Engineer: The target is a lipoprotein SmpA/OmlA domain-containing protein from Paraburkholderia: MSRLRCYVPAACAMLAIGVTGCAARSPELLASRVSVGMSGQEVVQAIGQPDSEAQADGIRCFEYDFGRAVSQTRSVYFDAHQRVVEVDSEACDLSTMQRLAAH

The starting minibinder is: QPFEVTMSPRMARLFEIFVDFFRDFARREGINVRALSPREFARVLDRLGESIARSRVSPEYRRAGLRGHSIFARRARRNPAFRRILAEEVLQ

Predicted starting complex, target first:
């Protein structure tokens, strides 16, 4: 059963306060700073908190939304060892997460 | 383990606004979102986008609805698990 959970963690509130200092986030910056093998903490340090996070079958996936009028979404998949294994130019996809879980 | 999505406060607000437009649209058009095939769901999402663009709400609310549509309609087209989540939210 798929379920949406909308969390308002305290960390998200603090990141909203820091928005003025993080104007440089872009798909290009994500591509340059996020590498296979990084931990979730390293990804957050490199490009900031994700806009949303998906989870299925022990696989985590960060989503980043860029652009103003037209959405540009990027996804960062973590493997079972919580290391970046794949970056994609679309939102987190369940079939991809299931494939990665099968490794 | 089921497909779960956790959203930032900004993203959650956009989602709520988008769902509000969708719920109102489905009610006006007599659409049962639970009964839609994937292809029918995609066509409804297209019609919804046009409806948001022509809505007579505040410009700020309309822009947020269009932004949410840009993000979540695309996601729903590609991700059946997310489509089910969206449909559940619209039916509430």
């Amino acid at each position: 059963m798929s379920r949406l959970r909308c969390y308002v963690p305290a960390a998200c509130a603090m990141l909203a306060i820091g928005v003025t200092g993080c104007a440089a986030r872009s798909p290009e910056l994500l591509a340059s700073r996020v590498s296979v093998g990084m931990s979730g903490q390293e990804v957050v340090q490199a490009i900031g908190q994700p806009d949303s996070e998906a989870q299925a079958d022990g696989i985590r996936c960060f989503e980043y939304d860029f652009g103003r009028a037209v959405s540009q979404t990027r996804s960062v998949y973590f493997d079972a060892h919580q290391r970046v294994v794949e970056v994609d130019s679309e939102a987190c996809d369940l079939s991809t997460m299931q494939r990665l879980a099968a490794h | 383990q089921p497909f779960e999505v956790t959203m930032s406060p900004r993203m959650a607000r956009l989602f709520e606004i988008f769902v509000d437009f969708f719920r109102d649209f489905a009610r006006r058009e007599g659409i049962n979102v639970r009964a839609l095939s994937p292809r029918e769901f995609a066509r409804v999402l297209d019609r919804l986008g046009e409806s948001i663009a022509r809505s007579r709400v505040s410009p700020e609310y309309r822009r947020a609805g269009l932004r949410g549509h840009s993000i979540f309609a695309r996601r729903a087209r590609r991700n059946p698990a997310f489509r089910r989540i969206l449909a559940e939210e619209v039916l509430q």

All structures and outcomes here are predicted, not measured.

Binder Met7 only grazes the target around Leu4, Asp51 and Ser52. Does Met7Tyr compromise binding relative to this starting template?

Analyst: Yes, predicted binding weakens. Tyrosine rests against target Ser52, but other contacts disappear, including binder Met11's with target Asp65. The rigid ring may fit less easily than flexible methionine.

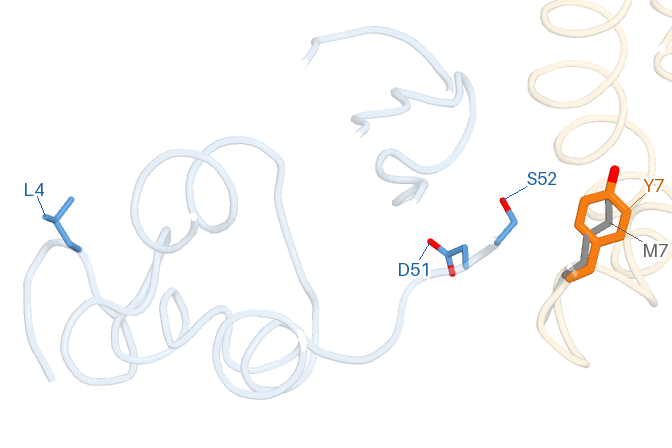
Met7Tyr near target Leu4, Asp51 and Ser52, with the old side chain gray, the new orange and the target blue. Throughout, dashed lines are the polar contacts of just the one model drawn; the text follows the consensus of the predictions, so the two can differ.

Engineer: In the binder's strand, Val5 touches target Leu4 and pairs backbones with Arg5, while Thr6 touches target Tyr7 and pairs with Glu53. Does Val5Tyr with Thr6Trp retain less affinity?

Analyst: Yes, less is predicted. Tryptophan keeps the Glu53 pairing, but tyrosine trades valine's contacts for target Ser52, Ala54 and Glu63. Either ring might disturb the strand.

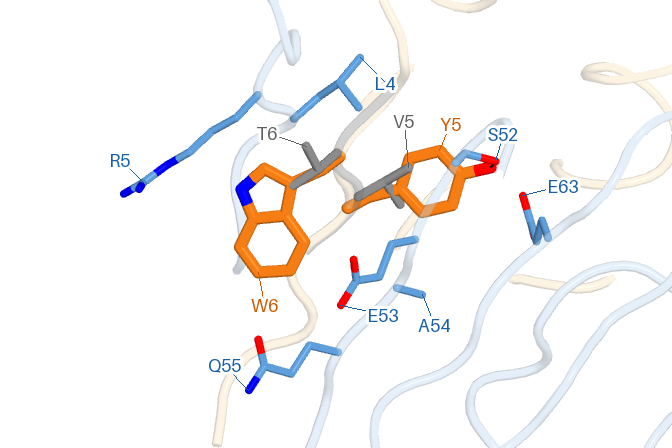
Val5Tyr and Thr6Trp near target Leu4, Glu53 and Glu63.

Engineer: Binder Arg84, in helix 4, has no steady target contact. How would affinity compare with only Arg84Lys changed?

Analyst: Predicted affinity is comparable, so the template stays. Lysine keeps the charge and likewise finds no lasting partner.

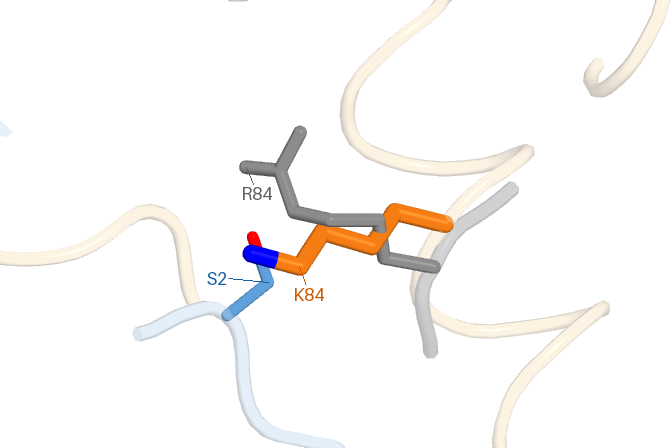
Arg84Lys near target Ser2.

Engineer: The binder's strand residue Glu4 pairs backbones with target Gln55. Does Glu4Trp compromise binding?

Analyst: Yes, the predicted loss is large. Tryptophan keeps that pairing and lies against Gln55, so the contacts don't explain it. Removing a negative charge near target Arg3 and Arg5 may matter.

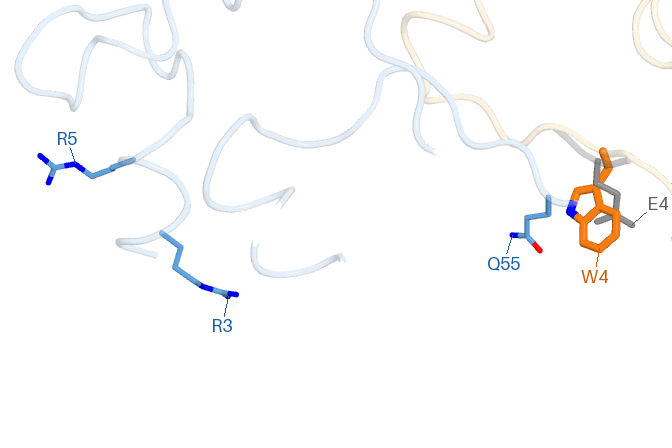
Glu4Trp near target Arg3, Arg5 and Gln55.

Engineer: Binder Arg10, in helix 1, brushes target Asp51 and Asp65, while Ala87, in helix 4, has no steady contact. Does Arg10Pro with Ala87Ile retain less affinity?

Analyst: No, it is predicted to hold more, and becomes the template. Neither new residue steadily touches the target, though binder Glu4 gains a salt bridge to target Arg3. Proline might stabilize the start of its helix, but neither edit can be credited alone.

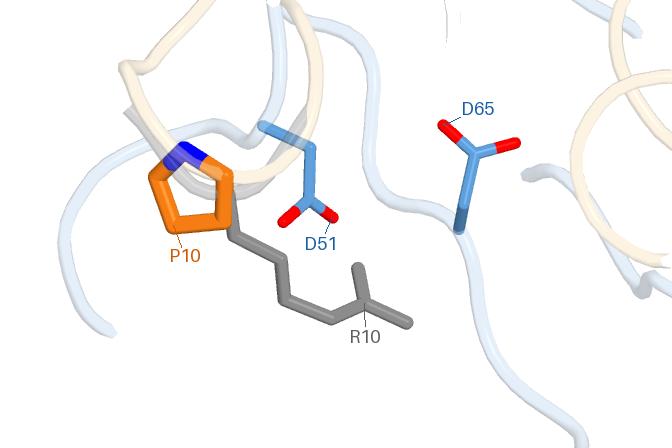
Arg10Pro near target Asp51 and Asp65.

Engineer: Binder Met11, in helix 1, lies against target Asp51 and Asp65. Imagine changing only Met11Arg. How would affinity compare?

Analyst: It is roughly unchanged in the prediction, so methionine stays. Arginine forms salt bridges with both aspartates, but the cost of stripping water from those charges may cancel the benefit.

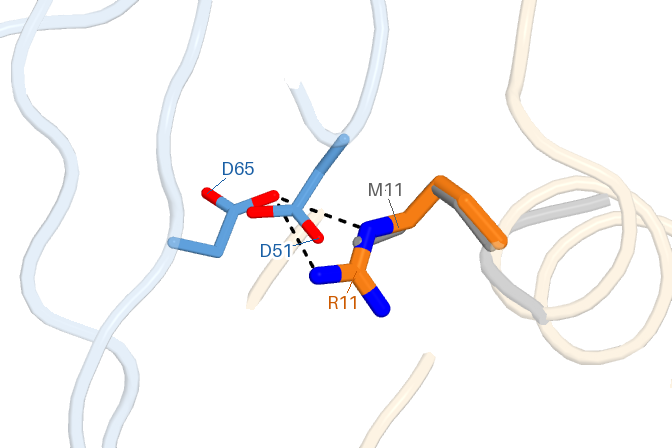
Met11Arg near target Asp51 and Asp65.

Engineer: Binder Val5 now pairs backbones with target Arg3 and Arg5 and touches Leu4. Does Val5Tyr alone compromise binding?

Analyst: Yes, predicted binding falls sharply. Tyrosine again meets target Ser52, Ala54 and Glu63, losing the backbone pairing. This position probably needs a compact side chain for the strands to align.

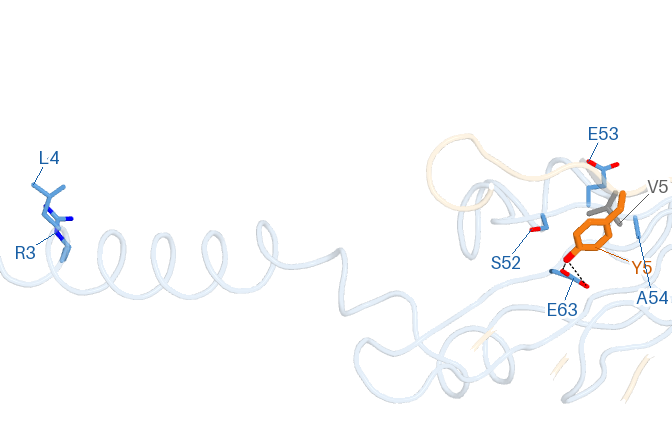
Val5Tyr near target Leu4, Ser52, Ala54 and Glu63.

Engineer: Asn79, in a binder loop, hydrogen-bonds to target Cys92's backbone. Does Asn79Asp retain less affinity?

Analyst: No, predicted affinity rises, and the edit joins the template. Aspartate touches target Asp93 and hydrogen-bonds to Leu94's backbone. Binder Arg75 now bonds to target Cys92, and binder Arg78 forms a salt bridge with Asp93. A carboxylate accepts backbone hydrogen bonds well, which may anchor this loop.

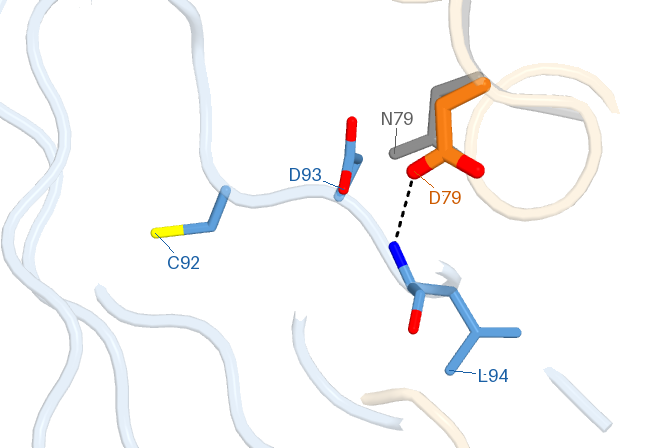
Asn79Asp near target Cys92, Asp93 and Leu94.

Engineer: In binder helix 3, Arg67 forms a salt bridge with target Asp65 and bonds to the Gly67 and Arg68 backbones. Binder Ile71 touches target Asp65 and Ser71. How would Arg67Gln with Ile71Gln compare?

Analyst: Predicted affinity is lower. Gln67 only skims target Arg68, while Gln71 touches Asp65 and hydrogen-bonds to Ser71. Either the lost grip on this target loop or the lost hydrophobic side chain could be responsible.

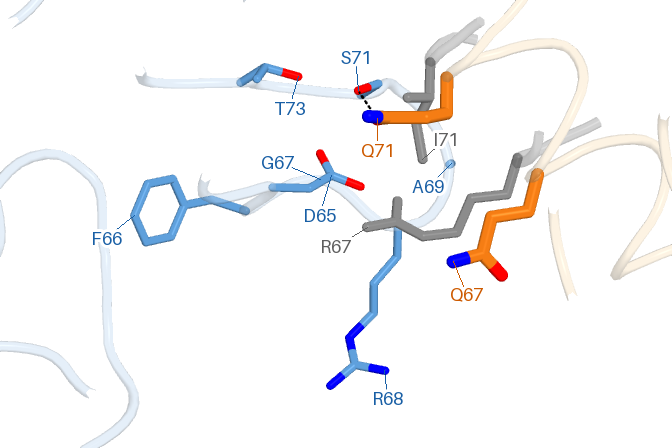
Arg67Gln and Ile71Gln near target Asp65, Arg68 and Ser71.

Engineer: The template keeps Arg67 and its bonds to that loop, then. Does Arg67Trp compromise binding?

Analyst: No, predicted binding matches the template, which stays. Tryptophan loses the salt bridge but bonds to target Gly67's backbone and leans on Arg68, suggesting that positive charge is dispensable here.

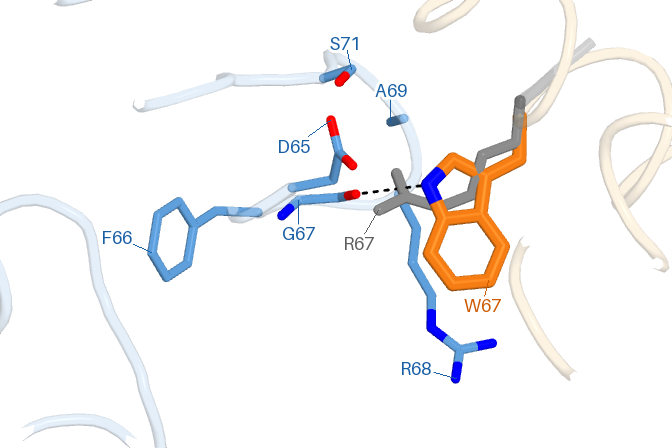
Arg67Trp near target Asp65, Gly67 and Arg68.

Engineer: Binder Ala12, in helix 1, touches target Cys6, and binder Arg84 grazes target Ser2. Does Ala12Ile with Arg84Leu retain less affinity?

Analyst: No, about the same is predicted, and neither is carried forward. Neither new residue holds a steady contact, so the old ones probably contribute little.

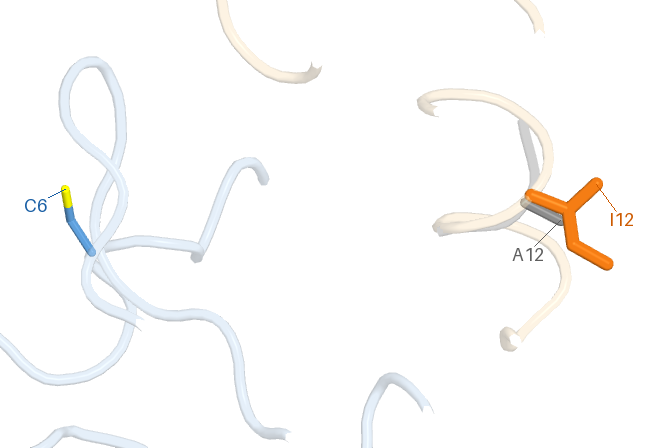
Ala12Ile near target Cys6.

Engineer: Binder Ile85, in helix 4, sits against target Ser2. How would a version differing only by Ile85Trp compare?

Analyst: Its predicted affinity is far lower. Tryptophan makes no lasting target contact, and binder Glu4 loses a hydrogen bond to target Gln55. The ring is probably too bulky for isoleucine's place.

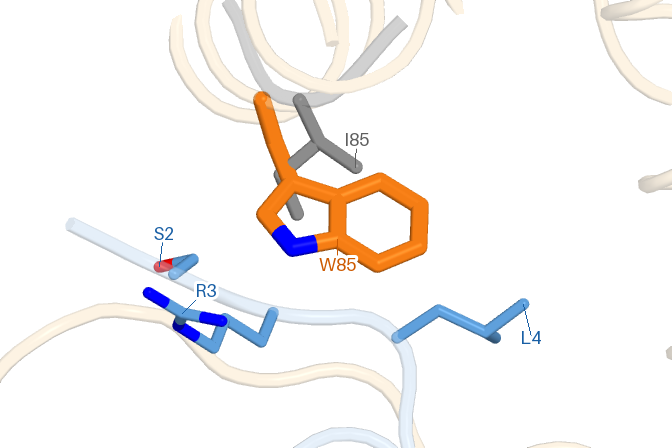
Ile85Trp near target Ser2, Arg3 and Leu4.

Engineer: Binder Ala81, in the same helix, touches target Leu94. Does Ala81Phe compromise binding?

Analyst: Yes, severely, in the prediction. Phenylalanine still touches Leu94, but binder Arg78 and Asp79 both lose target Asp93. The added bulk may wedge the surfaces apart.

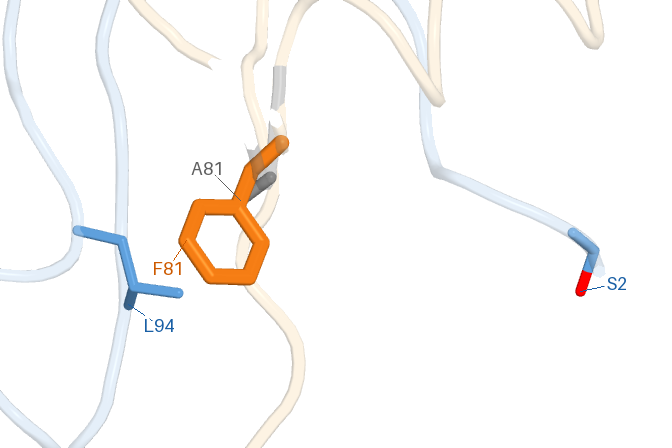
Ala81Phe near target Ser2 and Leu94.

Engineer: Ser8, in the loop after the binder's strand, bonds to target Asp51's backbone through its own backbone and side chain. Does Ser8Arg retain less affinity?

Analyst: No, it is expected to hold more, and enters the template. Arginine keeps the backbone pairing and lies along target Gln49 and Asp51, while binder Met7 regains contact with target Ser52. Longer reach and positive charge plausibly suit this acidic edge.

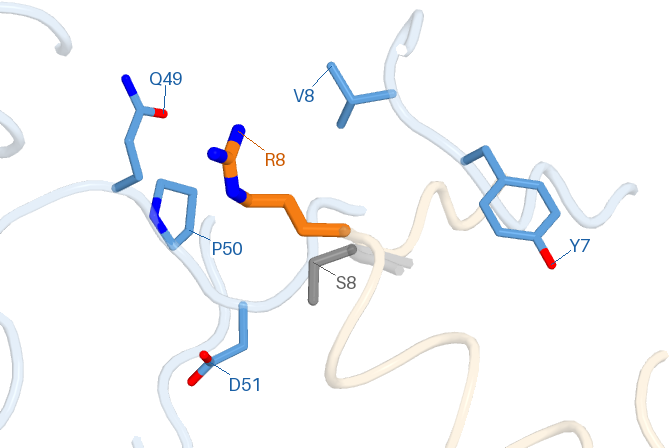
Ser8Arg near target Gln49 and Asp51.

Engineer: Gln1, at the binder's tip, brushes target Ala56 and Asp57. How would Gln1Leu compare?

Analyst: Computed affinity is similar, so glutamine stays. Leucine only skims Asp57, suggesting a loosely held end.

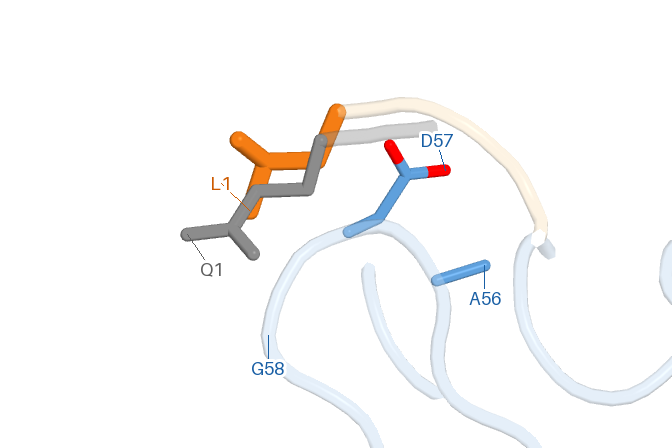
Gln1Leu near target Ala56 and Asp57.

Engineer: In binder helix 3, Ser70 bonds to target Ser71's backbone, and Ile71 touches target Asp65. Does Ser70Val with Ile71Asn compromise binding?

Analyst: Yes, modelled binding is weaker. Valine touches target Val70 and Ser71 but loses the hydrogen bond, while asparagine gains one to Asp65. Both trials that make position 71 polar fare worse, though neither isolates it.

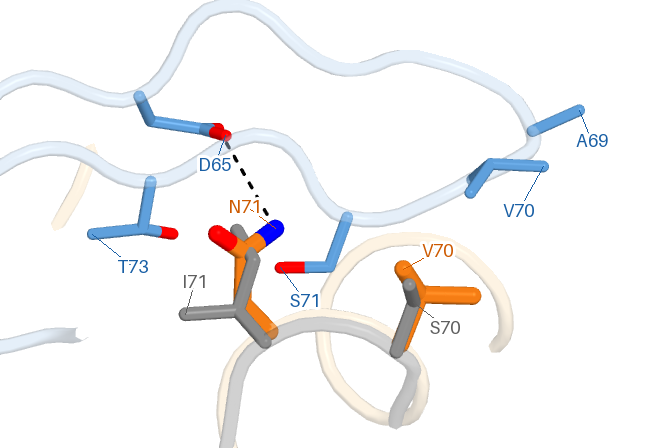
Ser70Val and Ile71Asn near target Asp65, Val70 and Ser71.

Engineer: Binder Arg67 still engages target Asp65, Gly67 and Arg68. Does Arg67His retain less affinity?

Analyst: No, predicted affinity holds level, and arginine stays. Histidine hydrogen-bonds to Asp65 and Gly67's backbone and rests on Arg68. As with tryptophan, keeping hold of the loop seems sufficient.

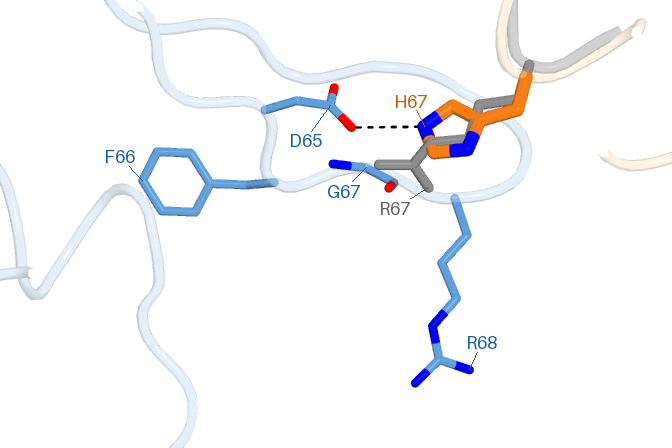
Arg67His near target Asp65, Gly67 and Arg68.

Engineer: Which design ranks best overall?

Analyst: The template carrying Ser8Arg, Arg10Pro, Asn79Asp and Ala87Ile is predicted to bind far better than the start, with a confidently modelled interface: QPFEVTMRPPMARLFEIFVDFFRDFARREGINVRALSPREFARVLDRLGESIARSRVSPEYRRAGLRGHSIFARRARRDPAFRRILIEEVLQ

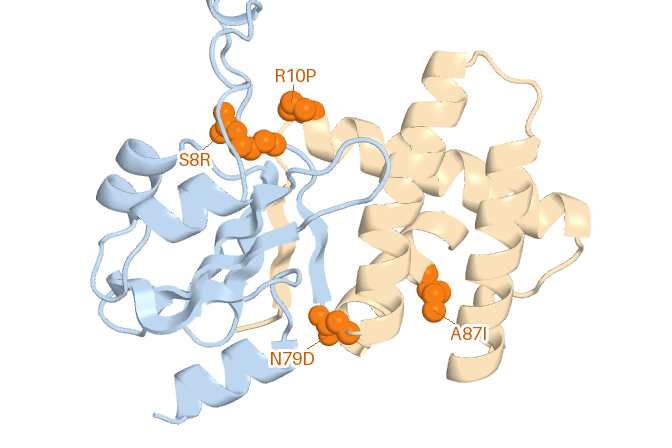
The final complex, with the target pale blue, the binder pale orange and side chains that differ from the start as orange spheres.

Engineer: What does this target want from a binder?

Analyst: The predictions favor a binder strand, Phe3 through Met7, that pairs backbones with the target around Arg3 to Arg5 and Glu53 to Gln55. They prefer glutamate at binder position 4, compact valine at 5, flexible methionine at 7 and arginine at 8. Pro10 and Ile87 are favored as a pair.

Elsewhere, they favor binder Asp79 against target Leu94's backbone, with binder Arg74, Arg75 and Arg78 meeting the target's acidic Glu63 and Glu90. Binder position 67 accepts arginine, histidine or tryptophan, all able to bond to target Gly67, while Ser70 and hydrophobic Ile71 seem worth keeping.

They disfavor bulky aromatic replacements at binder positions 4, 5, 7, 81 and 85. Small Ala81 and aliphatic Ile85 appear to fit better, and new side-chain contacts seem a poor trade for lost strand pairing.